A methionine, with its flexible, greasy side chain, stands at the start of a helix on our target, a response regulator transcription factor from Actinomycetota. Around it lie other nonpolar residues, several acids and a lysine-bearing loop, and facing them is a 66-residue minibinder of three helices.

The target: MPSLRALVCDDYSMVRETIRPLLVEAGFEIIREATLATEAISLAELTQPDVIVLDLSLPGMSGLQAIPILKLVSPRSTVIVFSAYDIWRDACVDAGASTYVDKGDLEALSDVLCRVATKGPVGRITP

The starting binder: SLKELFREFKESGLTEEGKDKLIEEATKILEEAIKEEGDEERRRVFEYLLIGIKFVAERLVKKAQQ

Folding the sequences together gives this model.
Amino acid sequence: MPSLRALVCDDYSMVRETIRPLLVEAGFEIIREATLATEAISLAELTQPDVIVLDLSLPGMSGLQAIPILKLVSPRSTVIVFSAYDIWRDACVDAGASTYVDKGDLEALSDVLCRVATKGPVGRITP
Amino acid sequence: SLKELFREFKESGLTEEGKDKLIEEATKILEEAIKEEGDEERRRVFEYLLIGIKFVAERLVKKAQQ
């Protein structure tokens, strides 16, 4: 199977550092990090990650604004919004996010990451 | 840094002793960050991480034992 790729976009290094072990545990072998939504968009286009863990409260372009652009440049990526602001849950899903996870619930994040990792490459044909 | 603490934890074999050390050191880092943080949102995120670090460390030990 091809290596699983993840992108984490959050401007707080301690959040990214806490999430990284969960990504490794779930089976993501290639992990990229961004602190700006524009950087995340460029990296997503370049690397076509399987999962994007996206914060909403980013300097400059917000994470909410980034969601439809991420889906455009990397349409196969699972976009997980990881935020402390539950009020934006419905707006994120409407914008194209696959799911919303509250930053207070790392167990939920771990569960979603494991589900993404077990889906395998899109388009695989088995006889 | 938290990144360095997790690296040391992994390199030490993901043991119960390593877990306790990671949690102790990560707690010190996060409690200091919470204490010095004036922004309520950022302080709340750090408080979430303080709880989450224990979950992450415990999960890594449990998986290593399987």

Every structure here is computed, and every statement about binding is inferred from those models, with nothing measured.

At the outset, the binder's first helix lies against target Met14, Glu17 and Pro21. Its third helix supplies most of the interface, running from target Tyr12 and Tyr85, past the Lys103 loop, to Glu25. All mutations are in the binder, and each mutant is built on, and compared with, the best design so far.

With Tyr48Glu+Ile53Lys, does the binder become less sticky? Yes, it is predicted to be far less sticky. In the third helix, Tyr48 rests against target Lys103 and Gly104, while Ile53 only grazes target Thr18. The mutant cannot be placed reliably. Trading an aromatic ring for a charge may be costly, but either mutation could be responsible.

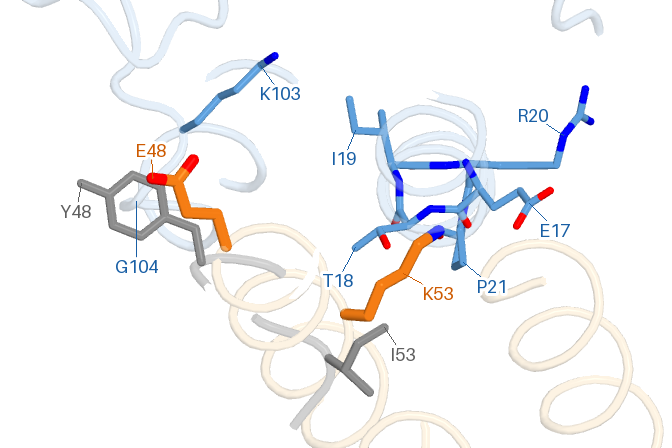
Tyr48Glu+Ile53Lys laid onto the earlier pose near target Thr18, Lys103 and Gly104, with old side chains gray, new ones orange and target residues blue. Only one of the repeated predictions is pictured each time, with dashes for its possible hydrogen bonds; the text follows the consensus of the predictions, so the two can differ.

If we make Arg42Lys, do we lose affinity? No, we gain predicted affinity, and the mutation is carried forward. Early in the third helix, either side chain leans on target Tyr12, and both are positive, so the contacts do not explain the gain.

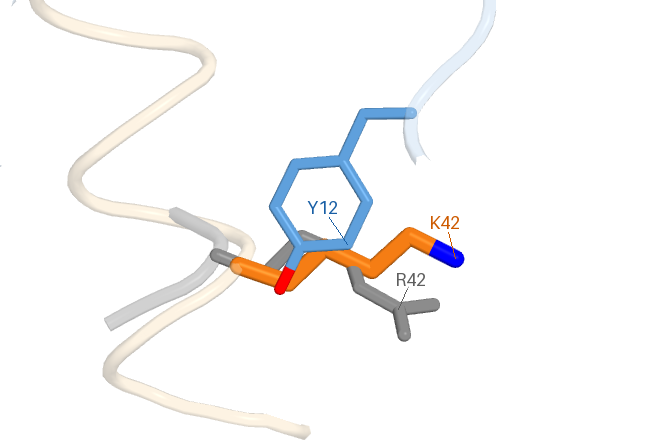
Arg42Lys beside target Tyr12.

What is your verdict on Glu31Lys+Phe55Trp: tighter, looser or the same? Tighter in the model, and both are kept. Position 31, in the second helix, has no lasting target contact either way. Trp55 retains phenylalanine's contacts with target Leu106, Glu107 and Ser110 and also reaches Leu22, although binder Arg59 and Lys63 lose some contact with target Glu25. The larger ring is a plausible cause, but it is not tested alone.

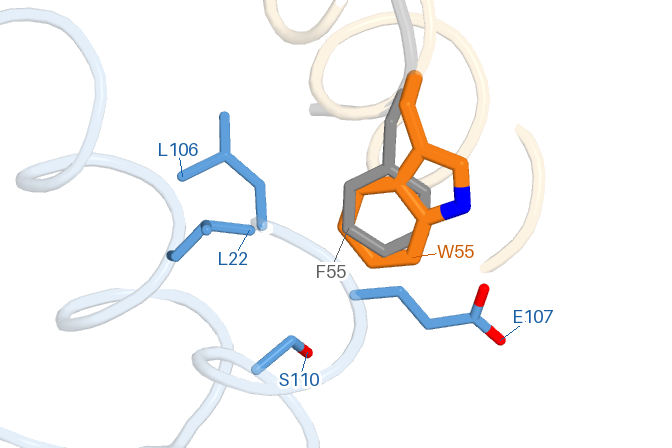
Phe55Trp among target Leu22, Leu106, Glu107 and Ser110.

If we introduce Lys3Ile+Gly52Asn, should the binder improve? No, expect a steep decline. Ile3, like the lysine, touches target Glu17. Where Gly52 hardly reaches target Leu106, asparagine nestles against it and hydrogen-bonds to the target backbone at Gly104 and Leu106. Binder Ala33 also meets target Met14. These contacts look helpful and leave the decline unexplained.

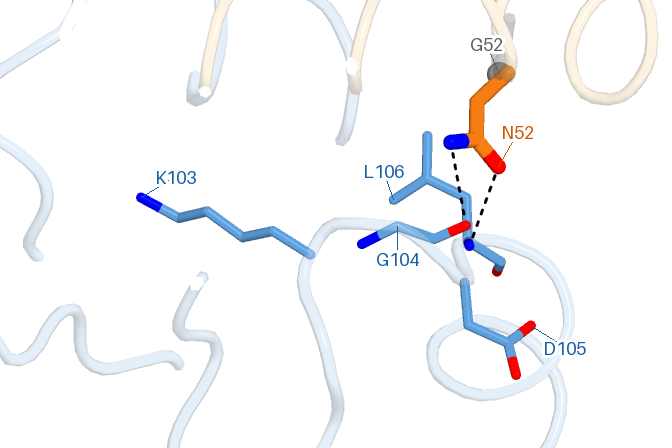
Gly52Asn beside target Lys103, Gly104, Asp105 and Leu106.

Does Leu49Phe+Trp55Phe make the binder less sticky? Yes, much less, by prediction. Leu49 sits in the patch formed by target Met14, Val15 and Thr18, and Trp55 spans target Leu22 and Leu106. No dependable complex emerges for the mutant. Since earlier designs dock with Phe55, suspicion falls on the bulkier residue at 49.

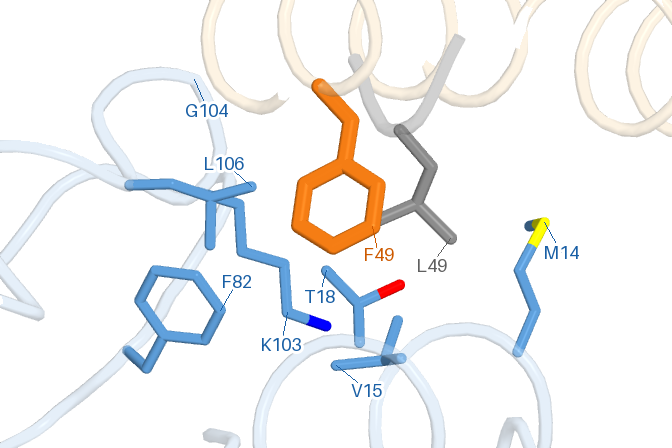
Leu49Phe with target Met14, Val15, Thr18 and Leu106.

Do we lose affinity with Glu41Val+Leu49Ile? Yes, predicted affinity falls sharply, and the binder's position becomes uncertain. Beforehand, Glu41 lies against target Tyr85 at one end of the interface, and Leu49 occupies the central patch. Both replacements branch close to the backbone, which helices tend to dislike, but this pair cannot tell us which matters.

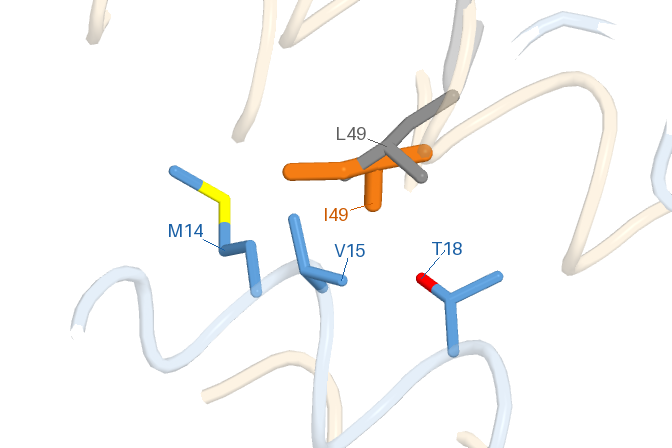
Leu49Ile laid onto the earlier pose, with target Met14, Val15 and Thr18.

Is Phe46Ala tighter, looser or the same? Far tighter, as modelled, and it joins the best design so far. Phe46, in the third helix, presses on target Met14, whereas alanine touches target Tyr12, and Ala33 of the binder's second helix now meets the methionine. Binder Lys42 gains a salt bridge to target Asp11. Perhaps the ring obstructs a closer fit. The gain comes even though binder Trp55 leaves target Leu22 and binder Glu41 approaches the like-charged target Asp55.

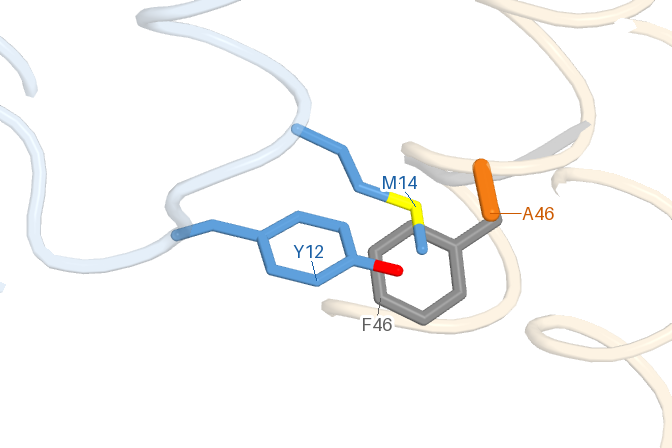
Phe46Ala beside target Tyr12 and Met14.

Should we expect Lys10Trp+Val56Trp to improve matters? No, expect a decline. Lys10 only brushes target Val24, while Trp10 lies against target Glu25. Val56 touches target Leu22 and Leu106; Trp56 keeps the first, adds target Pro21 and hydrogen-bonds to Glu25. Contacts around target Met14 and Thr18 rearrange, binder Trp55 loses target Leu106, and binder Arg59 loses its hydrogen bond to target Ser110. The added bulk may win contacts at its neighbours' expense.

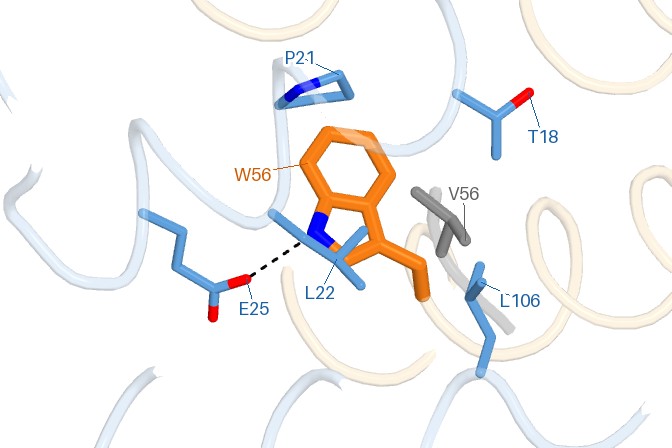
Val56Trp among target Pro21, Leu22, Glu25 and Leu106.

With Leu2Ala+Glu37Leu, is the binder less sticky? Yes, the prediction is a large loss, with no trustworthy arrangement of the two proteins. Leu2, in the first helix, covers target Met14 and Glu17 and makes a backbone hydrogen bond to the latter. Glu37, in a loop, merely skims target Tyr12. Shortening the leucine seems the likelier cause, though the two are not separated.

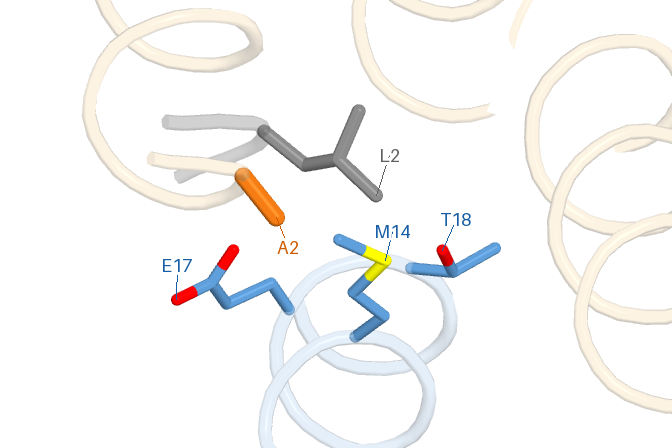
Leu2Ala laid onto the earlier pose, with target Met14, Glu17 and Thr18.

If we make Lys3His+Trp55Ile, does affinity fall? Yes, computed affinity falls a long way. Position 3 gives up target Glu17, backbone hydrogen bond included, for target Arg20. Ile55 keeps target Glu107 but loses Leu106 and Ser110. Despite some new contacts elsewhere, binder Leu2 and Val56 part from target Met14 and Leu22 respectively, and binder Arg59 loses its salt bridge to target Glu25. Both helices seem disturbed, and either mutation may contribute.

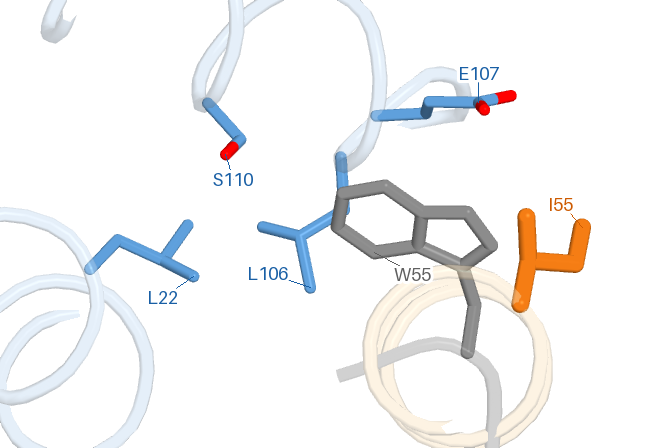
Trp55Ile with target Leu22, Leu106, Glu107 and Ser110.

How would you call Lys3Tyr+Lys42Tyr: tighter, looser or the same? Much looser, according to the model, which finds no convincing placement. Lys3 lies along target Glu17, and Lys42 touches target Tyr12 while pairing with target Asp11. Removing two positive charges beside acids could hurt, as could adding two rings.

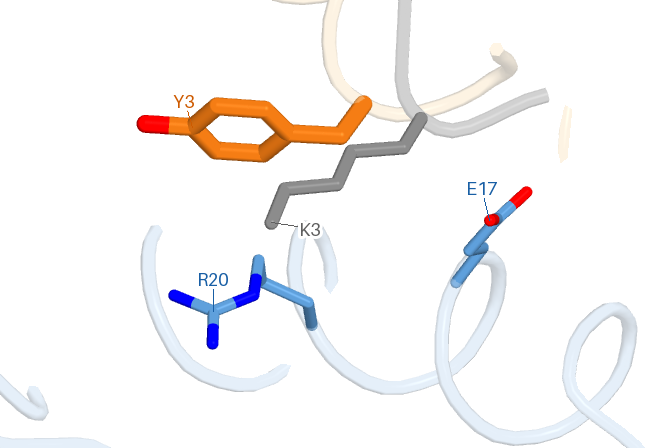
Lys3Tyr near target Glu17 and Arg20.

If we introduce Val45Asp+Gly52Asn, should the binder improve? Yes, improvement is expected, and both are carried forward. Asp45 keeps valine's contacts with target Tyr12 and Lys103, adds Val15, and forms a salt bridge with that lysine, despite sitting near target Asp10. Asn52 again hydrogen-bonds to the target backbone at Gly104 and Leu106. Elsewhere, binder Phe6 reaches target Thr18, binder Ile29 reaches target Met14, and binder Glu41 moves away from target Asp55 and hydrogen-bonds to Tyr85. The binder's Lys42 salt bridge and Leu2 hydrogen bond are lost.

Asn52 has now appeared in both a decline and a gain. Its partner mutation or the intervening Phe46Ala may make the difference, and neither mutation here earns the credit alone.

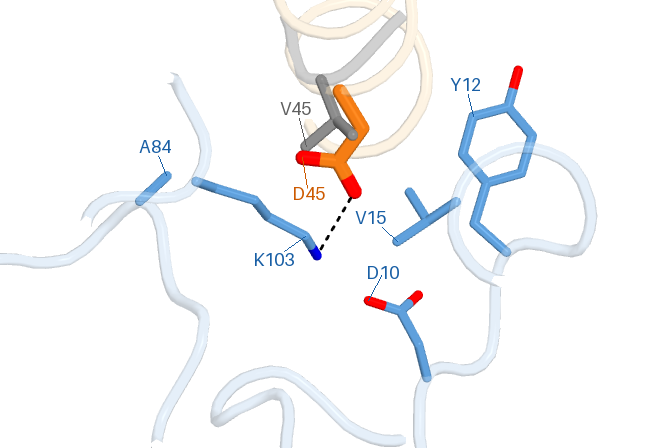
Val45Asp among target Asp10, Tyr12, Val15 and Lys103.

Does Leu49Phe by itself leave the binder less sticky? Yes, far less in the prediction. Leucine fits against target Met14, Val15 and Thr18, but with phenylalanine the binder finds no reliable seat. The patch apparently lacks room for a rigid ring, which supports our suspicion about Leu49Phe+Trp55Phe.

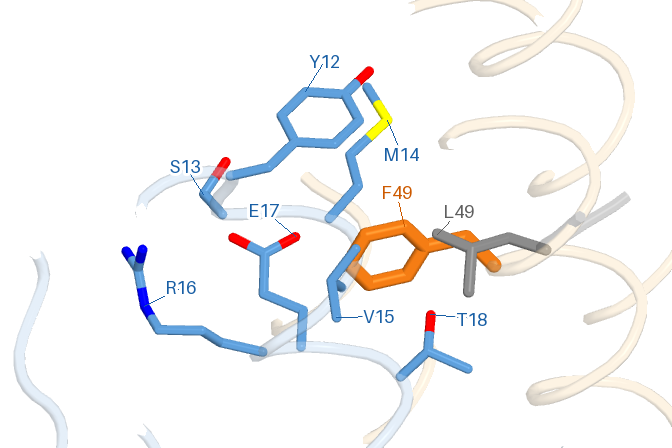
Leu49Phe laid onto the earlier pose, with target Met14, Val15 and Thr18.

Do we lose affinity with Leu49Ile alone? No, predicted affinity is about the same, and Leu49 stays. Isoleucine touches the same target residues, with some reshuffling elsewhere, so this spot seems to accept an aliphatic side chain of leucine's size. That points to Glu41Val in the earlier pair, although the surrounding design has since changed.

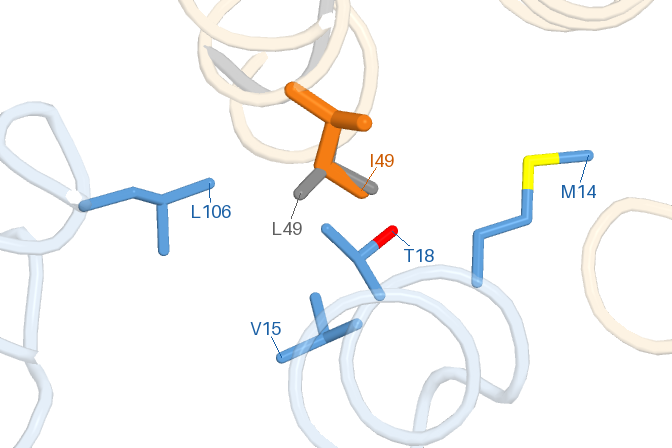
Leu49Ile with target Met14, Val15, Thr18 and Leu106.

And Tyr48Glu alone: tighter, looser or the same? Far looser, as computed, with no credible docking. Tyrosine lies over target Lys103 and Gly104. You might hope that glutamate would pair with the lysine, but the loop appears to need the ring's broad surface. This mutation could by itself account for the result of Tyr48Glu+Ile53Lys.

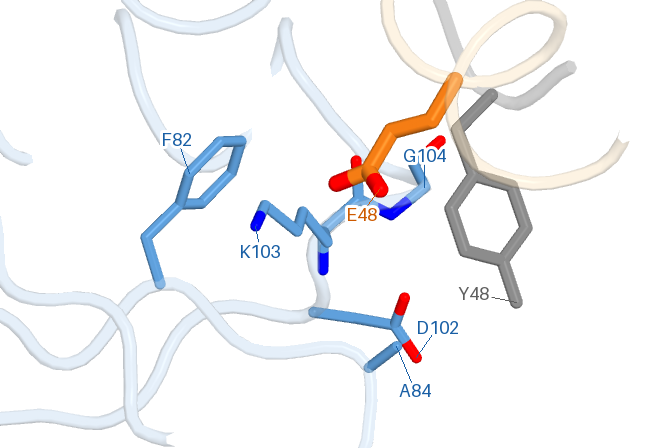
Tyr48Glu laid onto the earlier pose, with target Asp102, Lys103 and Gly104.

Should we expect Leu2Arg to improve the binder? No, expect a large decline. Leucine shelters target Met14 and touches Glu17, and with arginine the model cannot settle on a complex. A possible charge pair with that glutamate seems a poor substitute for nonpolar cover of the methionine.

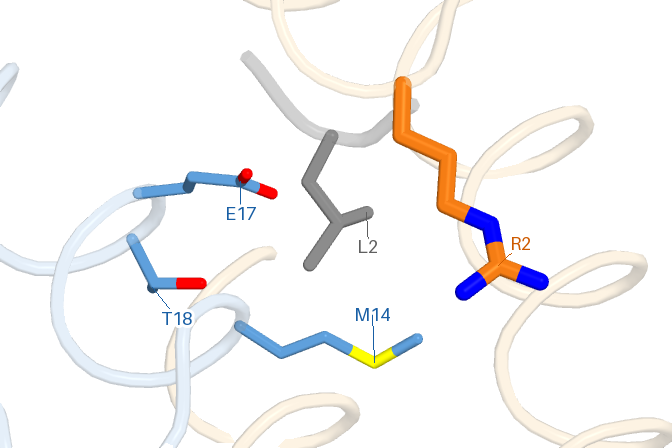
Leu2Arg laid onto the earlier pose, with target Met14, Glu17 and Thr18.

The best design overall carries Glu31Lys+Arg42Lys+Val45Asp+Phe46Ala+Gly52Asn+Phe55Trp. It is predicted to bind far better than the start, and its interface is modelled with confidence.

Its sequence: SLKELFREFKESGLTEEGKDKLIEEATKILKEAIKEEGDEEKRRDAEYLLINIKWVAERLVKKAQQ

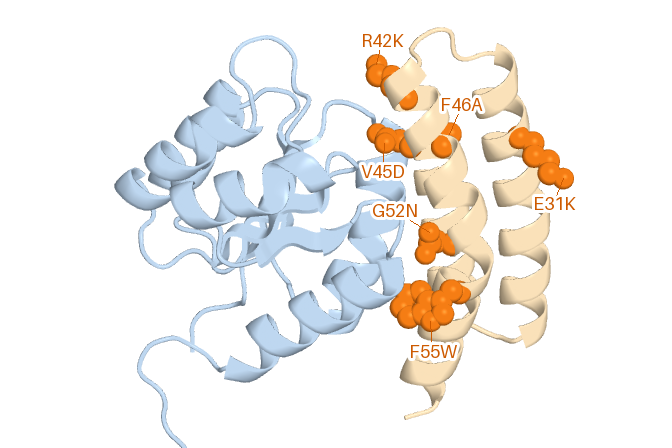
The final complex, with the target pale blue, the binder pale orange and side chains that differ from the start as orange spheres.

So what does this target want? Around its Met14, the predictions favor nonpolar binder side chains of well-judged size: leucine at 2, leucine or isoleucine at 49, and a small alanine at 46, with Ile29 and Ala33 completing the cover. Along the target's Lys103 loop they favor tyrosine at binder position 48 and, as a pair, aspartate at 45 for the salt bridge and asparagine at 52 for the backbone hydrogen bonds.

At one end, the favored binder sets Trp55 and Val56 against target Leu106 and pairs Arg59 with target Glu25. At the other, it keeps Glu41 by target Tyr85 and Lys42 by target Tyr12. The predictions argue against phenylalanine at binder position 49, glutamate at 48 and arginine at 2. Less certainly, since these are tested only in pairs, they also discourage replacing Lys3 or Glu41, shrinking Leu2 or Trp55, and enlarging Val56.